# Substitutions in a minibinder against a Roadblock/LAMTOR2 domain-containing protein

The target was a Roadblock/LAMTOR2 domain-containing protein from Rhodobacterales.

Target sequence: MSIDAALASAIETIPDCIAAGYVDMETGMLLGIEASDRENAEALENLALAVANLFQGRGTKGFEDLLRSAGIDEVEHPGFGEIAVFASDRLHIFLRTPEYPDHVVCYICRDSANIGLALTKSHLSLRPVAAAV

Starting binder sequence: MSEEEKERLAEEILEEFKKHPRLRVDIGFGEPGEPEYDELFNQPNPLESPDDIVVLVSFGDKGLLLRIIYPAEAQEELEEMLRFVVEVARRH

Modelled complex:
């Protein structure tokens, strides 16, 4: 199964999800993308760059620093980082994958989404998506 | 974390956030699927201003949860405060 196919499956399970991406945080590049239409795909491509700039700071470390604060940097109990951002009437969910600490799965959902269910379904998608990498 | 350690950690974070009044923070402790996680993260999110951003952060091995509402122009303050939270959480 390709990364894009795994993302498509995740979109179908996550409430009001309209786009999904798989990002290499070191480069800011999308390794996979799935969106409901061309406009949402374009938004996700712009989001990947914005995520790298926003959370890695103007230096390249802002987003990585946030996920390190979630315990990923700890040797005994590397935790999973989670960031969800609600801006521009959309919910953006960023979850670090357990198998590839420098990779993040991104989901964009409409603001109509049940946030708790969207977060739960997003967490459940992590292993299937990472397995397609 | 013990309940006492959670209270100390939360209080230390809240005290530092007072220096940044544009960053409105709520702190909790919980894991995905627990009531505390849902109560903090599953809230209605109408923006008070078009420029406001809501950030939800989960720190897995501490169970620490932050919900922060801030205007876009305060992005640098947010990043500074999250870095502070990293340092404090690591010391506990």
């Amino acid at each position: 199964m390709s990364i894009d196919a795994a993302l498509a499956s995740a979109i179908e399970t996550i409430p009001d999800c309209i786009a999904a991406g798989y990002v290499d945080m070191e480069t800011g590049m999308l390794l996979g993308i799935e969106a409901s239409d061309r406009e949402n795909a374009e938004a996700l491509e712009n989001l990947a760059l914005a995520v790298a700039n926003l959370f890695q700071g103007r230096g390249t470390k802002g987003f990585e620093d946030l996920l390190r604060s979630a315990g990923i940097d700890e040797v005994e109990h590397p935790g999973f980082g989670e960031i969800a951002v609600f801006a521009s009437d959309r919910l953006h969910i960023f979850l670090r994958t357990p198998e590839y600490p420098d990779h993040v799965v991104c989901y964009i959902c409409r603001d109509s989404a049940n946030i708790g269910l969207a977060l739960t379904k997003s967490h459940l998608s992590l292993r299937p998506v990472a397995a397609a990498v | 974390m013990s309940e006492e350690e959670k209270e100390r950690l939360a209080e230390e974070i809240l005290e530092e956030f007072k220096k940044h009044p544009r960053l409105r923070v709520d702190i909790g402790f919980g894991e995905p699927g627990e009531p505390e996680y849902d109560e903090l993260f599953n809230q209605p999110n109408p923006l008070e201003s078009p420029d406001d951003i809501v950030v939800l952060v989960s720190f897995g091995d501490k169970g620490l949860l932050l919900r922060i509402i801030y205007p876009a122009e305060a992005q640098e303050e947010l990043e500074e405060m999250l870095r502070f939270v990293v340092e404090v959480a690591r010391r506990h």

All structures and changes in binding described here were computed, not measured.

## 1. I53F/V55T

In the second strand of the starting binder, I53 lay against target A87 and V55 against target V85. When placed in this initial running best, I53F/V55T was predicted to be unfavorable to binding and was not kept.

Both new residues retained those partners, and binder P46 gained contact with target I115. A polar threonine may have suited target V85 less well, although its effect could not be separated from that of I53F.

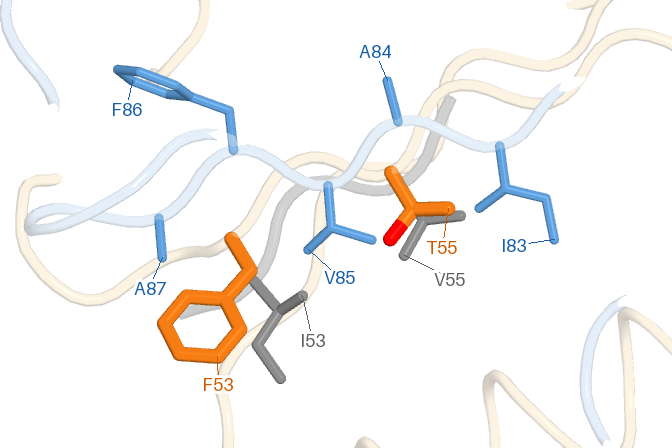
I53F/V55T beside target I83 to A87, with old side chains in gray, new ones in orange and target residues in blue. The close-ups each come from a single predicted structure, whose polar contacts are dashed; the text follows the consensus of the predictions, so the two can differ.

## 2. V54L/V88K

Binder V54, in the second strand, shared a backbone hydrogen bond with target F86, while binder V88, in the third helix, had no stable target contact. On evaluation, V54L/V88K was predicted to bind more strongly than the running best and replaced it.

L54 preserved the backbone bond and also rested against target F86, whereas K88 made no lasting contact. The binder shifted, and its L82 met target F63. The longer leucine plausibly improved hydrophobic packing, but neither substitution was tested alone.

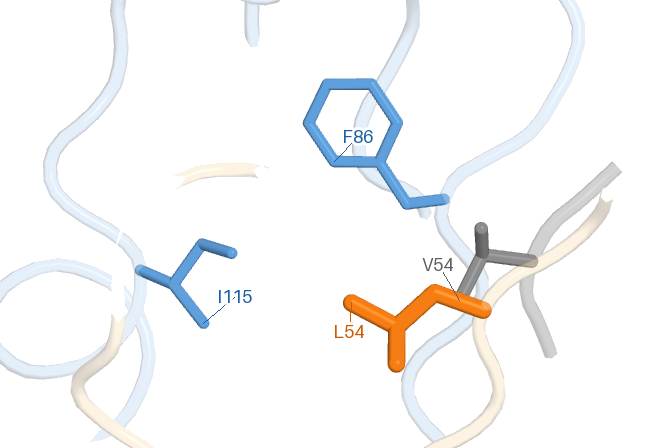
V54L with target F86 and I115.

## 3. S58P

S58P replaced a second-strand serine that paired with the backbone of target G81 and E82, and also touched and hydrogen-bonded to E82 beyond that pairing. The mutant was expected to bind far less avidly than the running best and was discarded.

P58 still touched target E82, but the hydrogen bonds at this position disappeared, as did that from binder N42 to target G116. Proline has neither a backbone NH nor a hydroxyl, which probably left it unable to sustain the pairing.

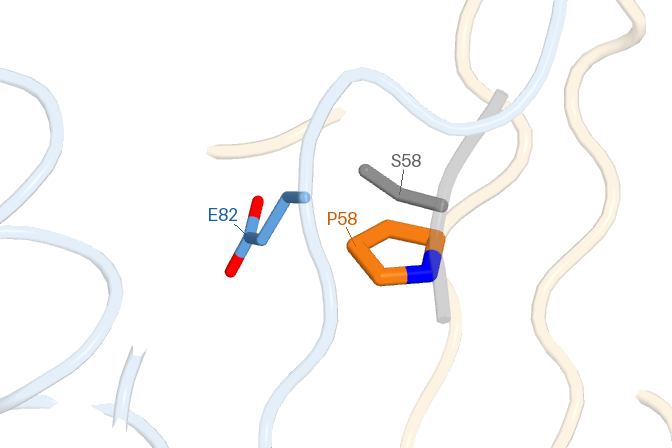
S58P with target E82.

## 4. V55F/L56Y

In the second strand, binder V55 contacted target F63 and V85, and binder L56 lay against target A84 and paired with its backbone. In silico, the affinity of V55F/L56Y declined relative to the running best, which was retained.

F55 contacted target I83 and V85 but not F63. Y56 kept the interactions with target A84 and reached target I115, while binder N42 lost its bond to target G116. The aromatic rings may have been too bulky to fit without disturbing nearby contacts.

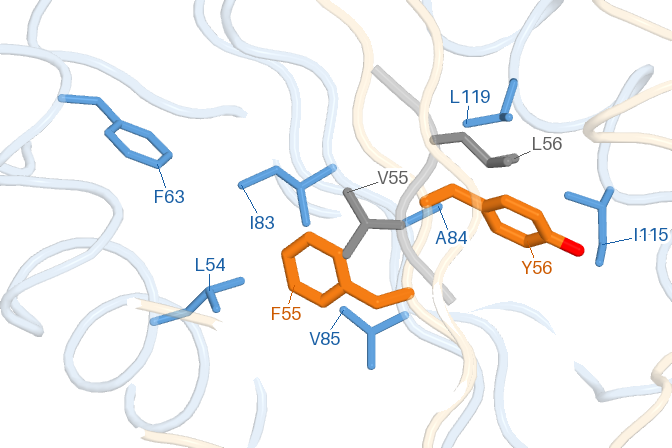
V55F/L56Y with target L54, F63, I83, A84, V85, I115 and L119.

## 5. N42T

Binder N42, in a loop, touched target G116 and hydrogen-bonded to its backbone. The N42T substitution compromised predicted affinity and was dropped.

T42 stayed against target G116 without the hydrogen bond. The threonine hydroxyl sits closer to the main chain than the asparagine amide and probably could not reach as far.

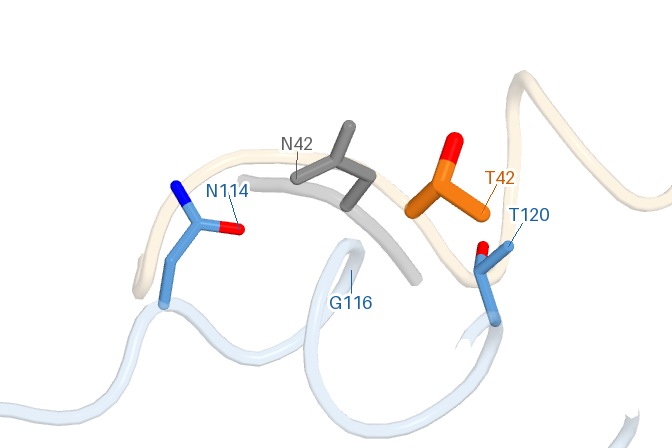
N42T with target N114, G116 and T120.

## 6. Y37F/E79I

Binder Y37, in the second helix, hydrogen-bonded to target E82 and lay against E82 and L119. Binder E79, in the third helix, touched target G62 and bonded to its backbone. In the model, Y37F/E79I seemed highly unfavorable to binding, and the running best stood.

The binder could not be placed reliably, so no new contacts could be assigned. Both substitutions removed hydrogen-bonding groups, and either loss may have contributed.

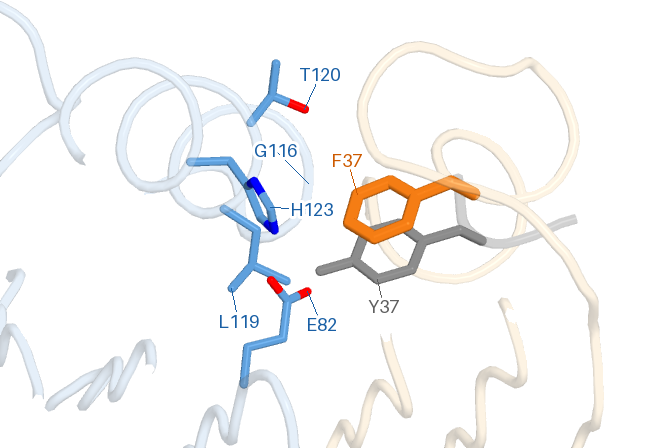
Y37F with target E82, G116, L119, T120 and H123.

## 7. F59L/Q75R

Binder F59, in the second strand, rested on target loop residues G79 and F80, while binder Q75, in the third helix, only grazed target G59 and F63. F59L/Q75R was evaluated, predicted to bind more weakly than the running best, and set aside.

L59 contacted only target F80, R75 had no persistent partner, and binder L82 left target F63. Leucine may have covered the target loop less fully, though Q75R could also have mattered.

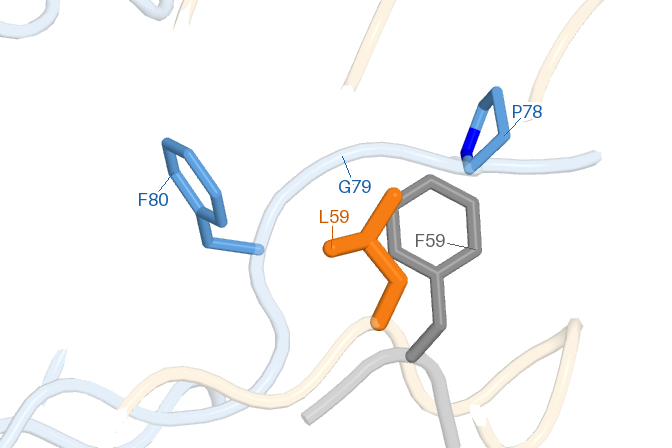
F59L with target P78, G79 and F80.

## 8. L54F/R83P

Binder L54 lay against target F86 and paired with its backbone, and binder R83, in the third helix, touched target L66. The L54F/R83P mutant was expected to bind much less avidly than the running best and was not adopted.

F54 kept those interactions and added target I115, while P83 touched target F63. The binder moved, and its N42 no longer bonded to target G116. Proline may have distorted the helix, but a cost from the larger ring at position 54 could not be excluded.

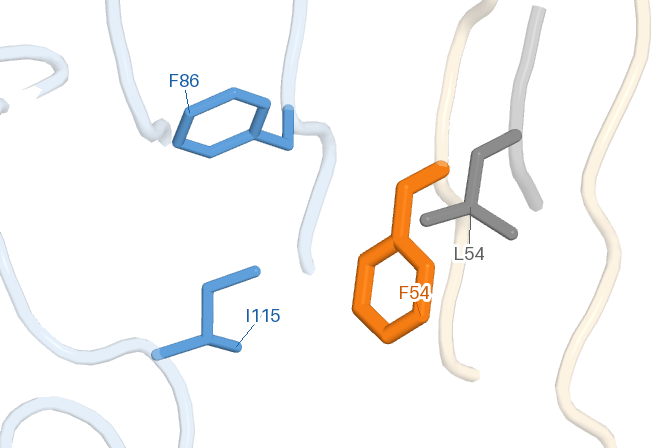
L54F with target F86 and I115.

## 9. Y37F/F41Y

Binder Y37 and F41, in the second helix, both contacted target L119, and Y37 also touched and hydrogen-bonded to target E82. The computed affinity of Y37F/F41Y fell far below that of the running best, which remained in place.

Both rings still met target L119, but F37 lost its interactions with target E82. The tyrosine hydroxyl was probably a valuable partner for that carboxylate. Design 6 agreed with this reading, although Y37F was never tested alone.

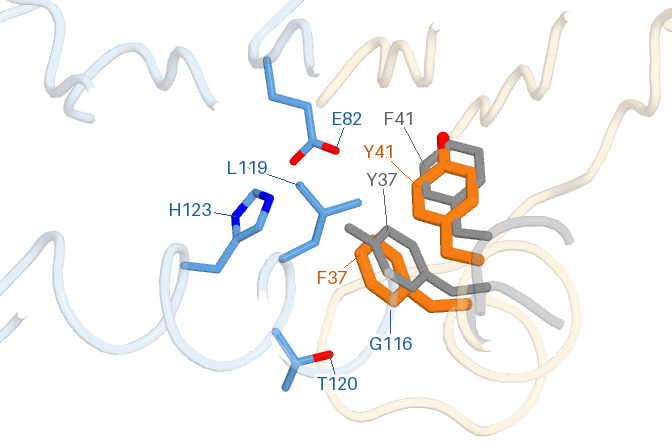
Y37F/F41Y with target E82, G116, L119, T120 and H123.

## 10. S58I

S58I altered the binder serine that hydrogen-bonded to target G81 and E82. The substitution severely compromised predicted affinity and was rejected.

I58 still touched target E82 and paired with its backbone, but the serine's other hydrogen bonds were lost, along with that between binder Y37 and target E82. Together with S58P, this suggested a need for a small polar residue able to bond through both backbone and side chain.

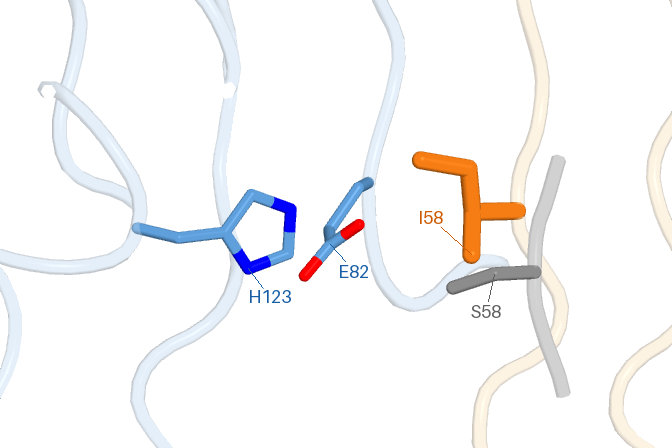
S58I with target E82 and H123.

## 11. I53L

Binder I53 sat against target A87 in the paired strands. Introduced into the running best, I53L appeared unfavorable to predicted binding and was not carried forward.

L53 also touched target A87, so the contacts did not explain the decline. The preference of β-branched residues for strands might have accounted for it, and would also fit the design containing I53F.

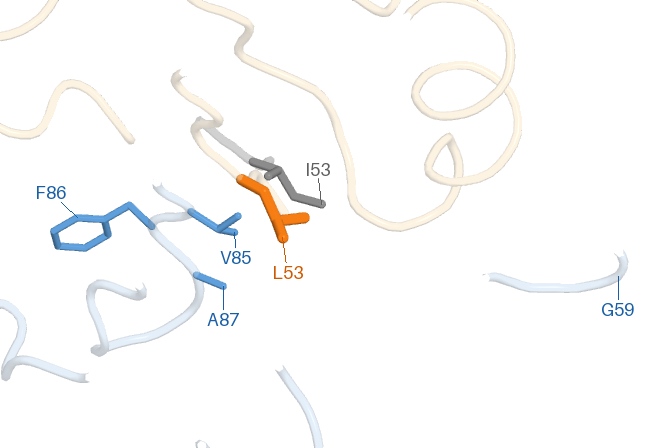
I53L with target G59, V85, F86 and A87.

## 12. V86T

Binder V86, in the third helix, contacted target F80. When evaluated, V86T bound more weakly in the model than the running best, so valine was retained.

T86 had no stable target contact, and binder L82 lost target F63. Because threonine resembles valine in shape, the likely cause was the exchange of a methyl group for a hydroxyl beside a hydrophobic ring.

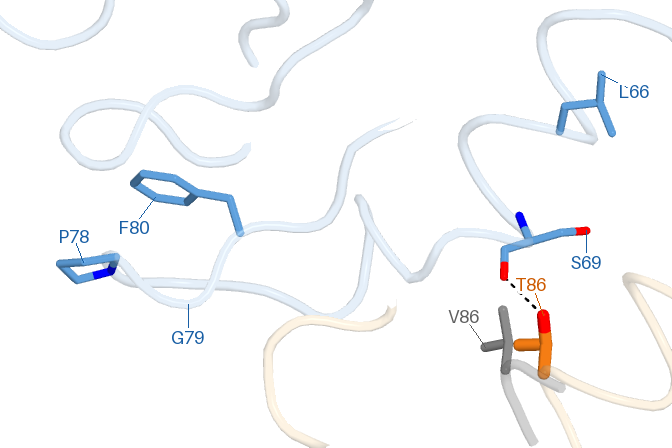
V86T with target L66, S69, P78, G79 and F80.

## 13. L47F

Binder L47, in a loop, leaned on target F86. The L47F mutant was expected to bind less avidly than the running best and was discarded.

F47 maintained the contact, but binder N45 no longer touched target F86. The larger ring may have displaced its neighbor without adding useful packing.

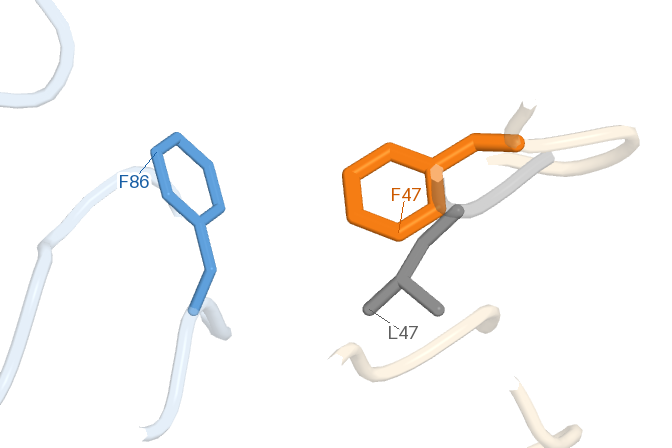
L47F with target F86.

## 14. N45P/F59M

Binder loop residue N45 touched target F86, and binder strand residue F59 covered target G79 and F80. In silico, the affinity of N45P/F59M improved, and this design became the running best.

P45 had no consistent target contact, while M59 kept both G79 and F80, unlike the earlier leucine. Binder R90 now touched target H77 and bonded to its backbone, and binder F41 moved from target L119 to E82. Binder N42 lost its bond to target G116, and binder S58 its packing against target E82. Flexible methionine may have fitted the target loop better, or proline may have stiffened the binder loop; their effects were not separated.

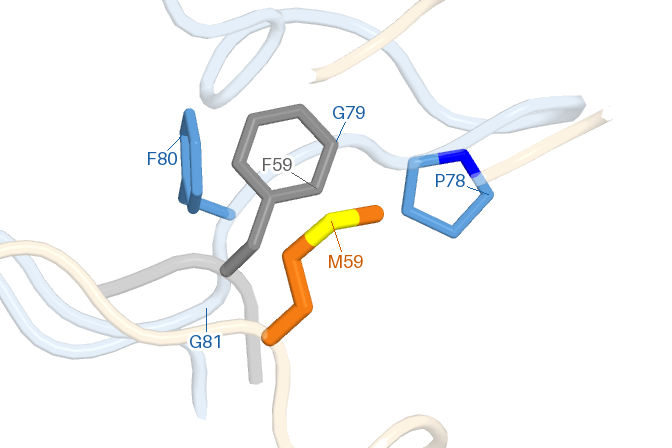
F59M with target P78, G79, F80 and G81.

## 15. D38Q

Binder D38, in the second helix, made no sustained contact with the target. The D38Q substitution boosted predicted affinity and was incorporated into the running best.

Q38 likewise had no stable partner. Binder F41 returned from target E82 to L119, binder P45 met target F86, and binder S58 regained its packing against target E82. Binder Y37 lost a hydrogen bond to target H123, and binder L82 lost contact with target F80. The benefit was presumably indirect, perhaps from removing a negative charge on the helix that approached the acidic target E82.

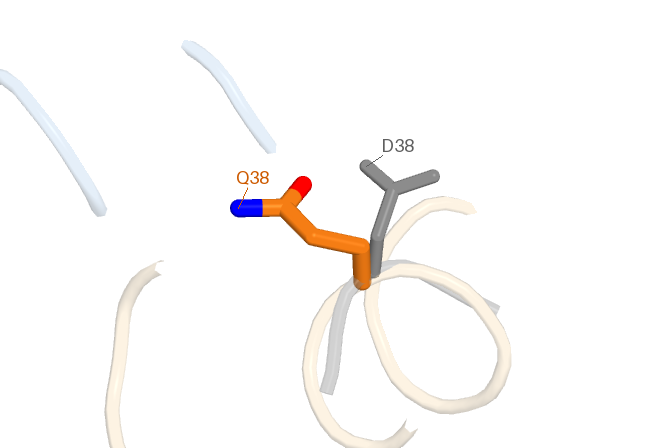
D38Q, with no target residue near enough to be drawn.

## 16. L56F/L82I

Binder L56 touched and backbone-paired with target A84, while binder L82, in the third helix, nestled against target L66, S69 and A70. Placed in the running best, L56F/L82I was predicted to be strongly unfavorable to binding and was not kept.

No dependable model of the complex emerged, leaving the cause uncertain. An aromatic residue at position 56 may have crowded the strand, as suspected for L56Y, and β-branched isoleucine may have suited the helix less well than leucine.

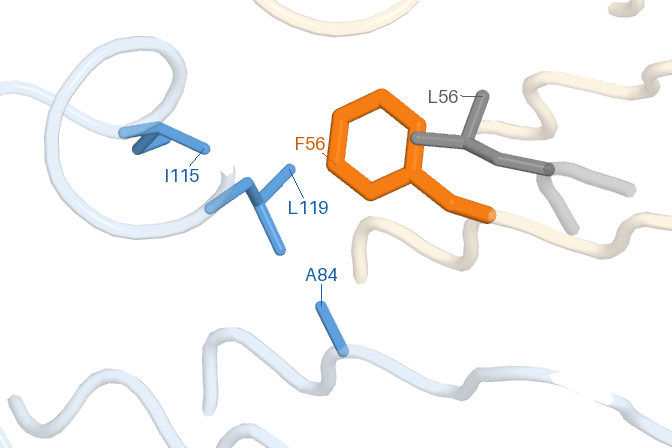
L56F with target A84, I115 and L119.

## 17. L64I/V86T

Binder L64, in the third strand, contacted target F80, and binder V86 lay against target A70, G79 and F80. On evaluation, L64I/V86T was predicted to bind far more weakly than the running best and was rejected.

Neither new residue held a target contact, and the binder changed position. Its L78 left target L66, and its E79 moved away from the similarly charged target D65. Erosion of the hydrophobic cluster around target F80 was a likely cause, consistent with V86T alone, although that was tested in an earlier background.

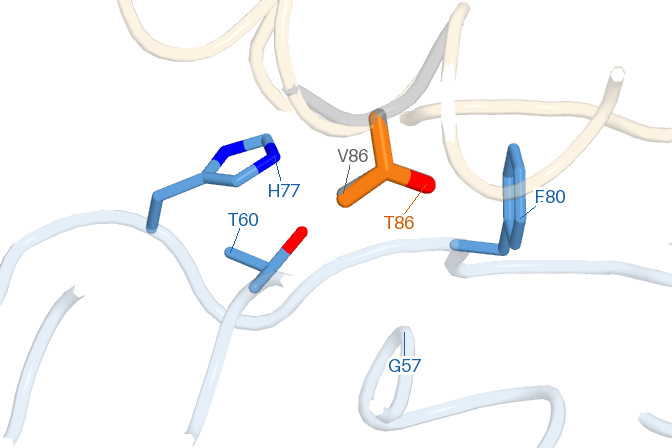
V86T with target G57, T60, H77 and F80, with the previous binder superimposed on the new pose.

## Final design and interface preferences

The best design overall was design 15, carrying D38Q/N45P/V54L/F59M/V88K. It was predicted to bind far better than the starting binder.

Final binder sequence: MSEEEKERLAEEILEEFKKHPRLRVDIGFGEPGEPEYQELFNQPPPLESPDDILVLVSMGDKGLLLRIIYPAEAQEELEEMLRFVVEKARRH

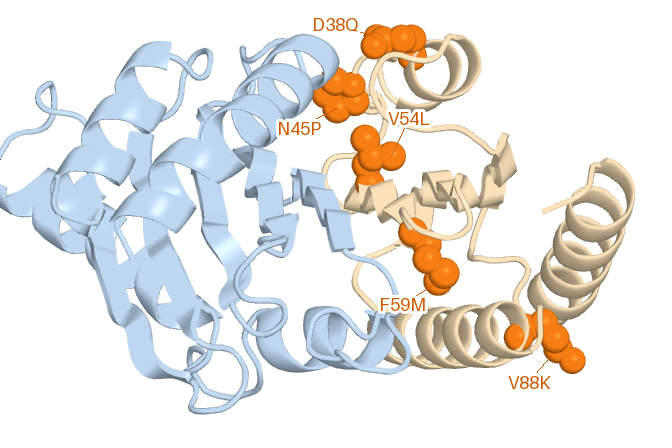
The final complex, with the target in pale blue, the binder in pale orange and side chains that differ from the start as orange spheres.

The predictions favored a binder strand whose positions 54, 56 and 58 paired with the backbone of target F86, A84, E82 and G81. The preferred side chains were isoleucine at 53, leucine at 54 and 56, valine at 55 and methionine at 59. Polar contacts centered on target E82, which was best served by a small hydroxyl-bearing residue at binder position 58 and a tyrosine at 37. Asparagine was preferred at binder position 42 and bonded to the backbone of target G116 in the final model.

Hydrophobic binder residues V57, M59, L64, L66, V85 and V86 surrounded target F80, and binder L78 and L82 lay against the target helix at L66. Binder F41, P45 and R90 extended the interface to target L119, F86 and H77, respectively, with R90 also forming a salt bridge to target E74. Neutral glutamine was favored over aspartate at binder position 38.

Single substitutions in the binder argued against proline or isoleucine at 58, threonine at 42 or 86, leucine at 53 and phenylalanine at 47. Less conclusively, because the substitutions came in pairs, the predictions also disfavored aromatic residues at positions 53 to 56, loss of the Y37 hydroxyl and proline within the third helix.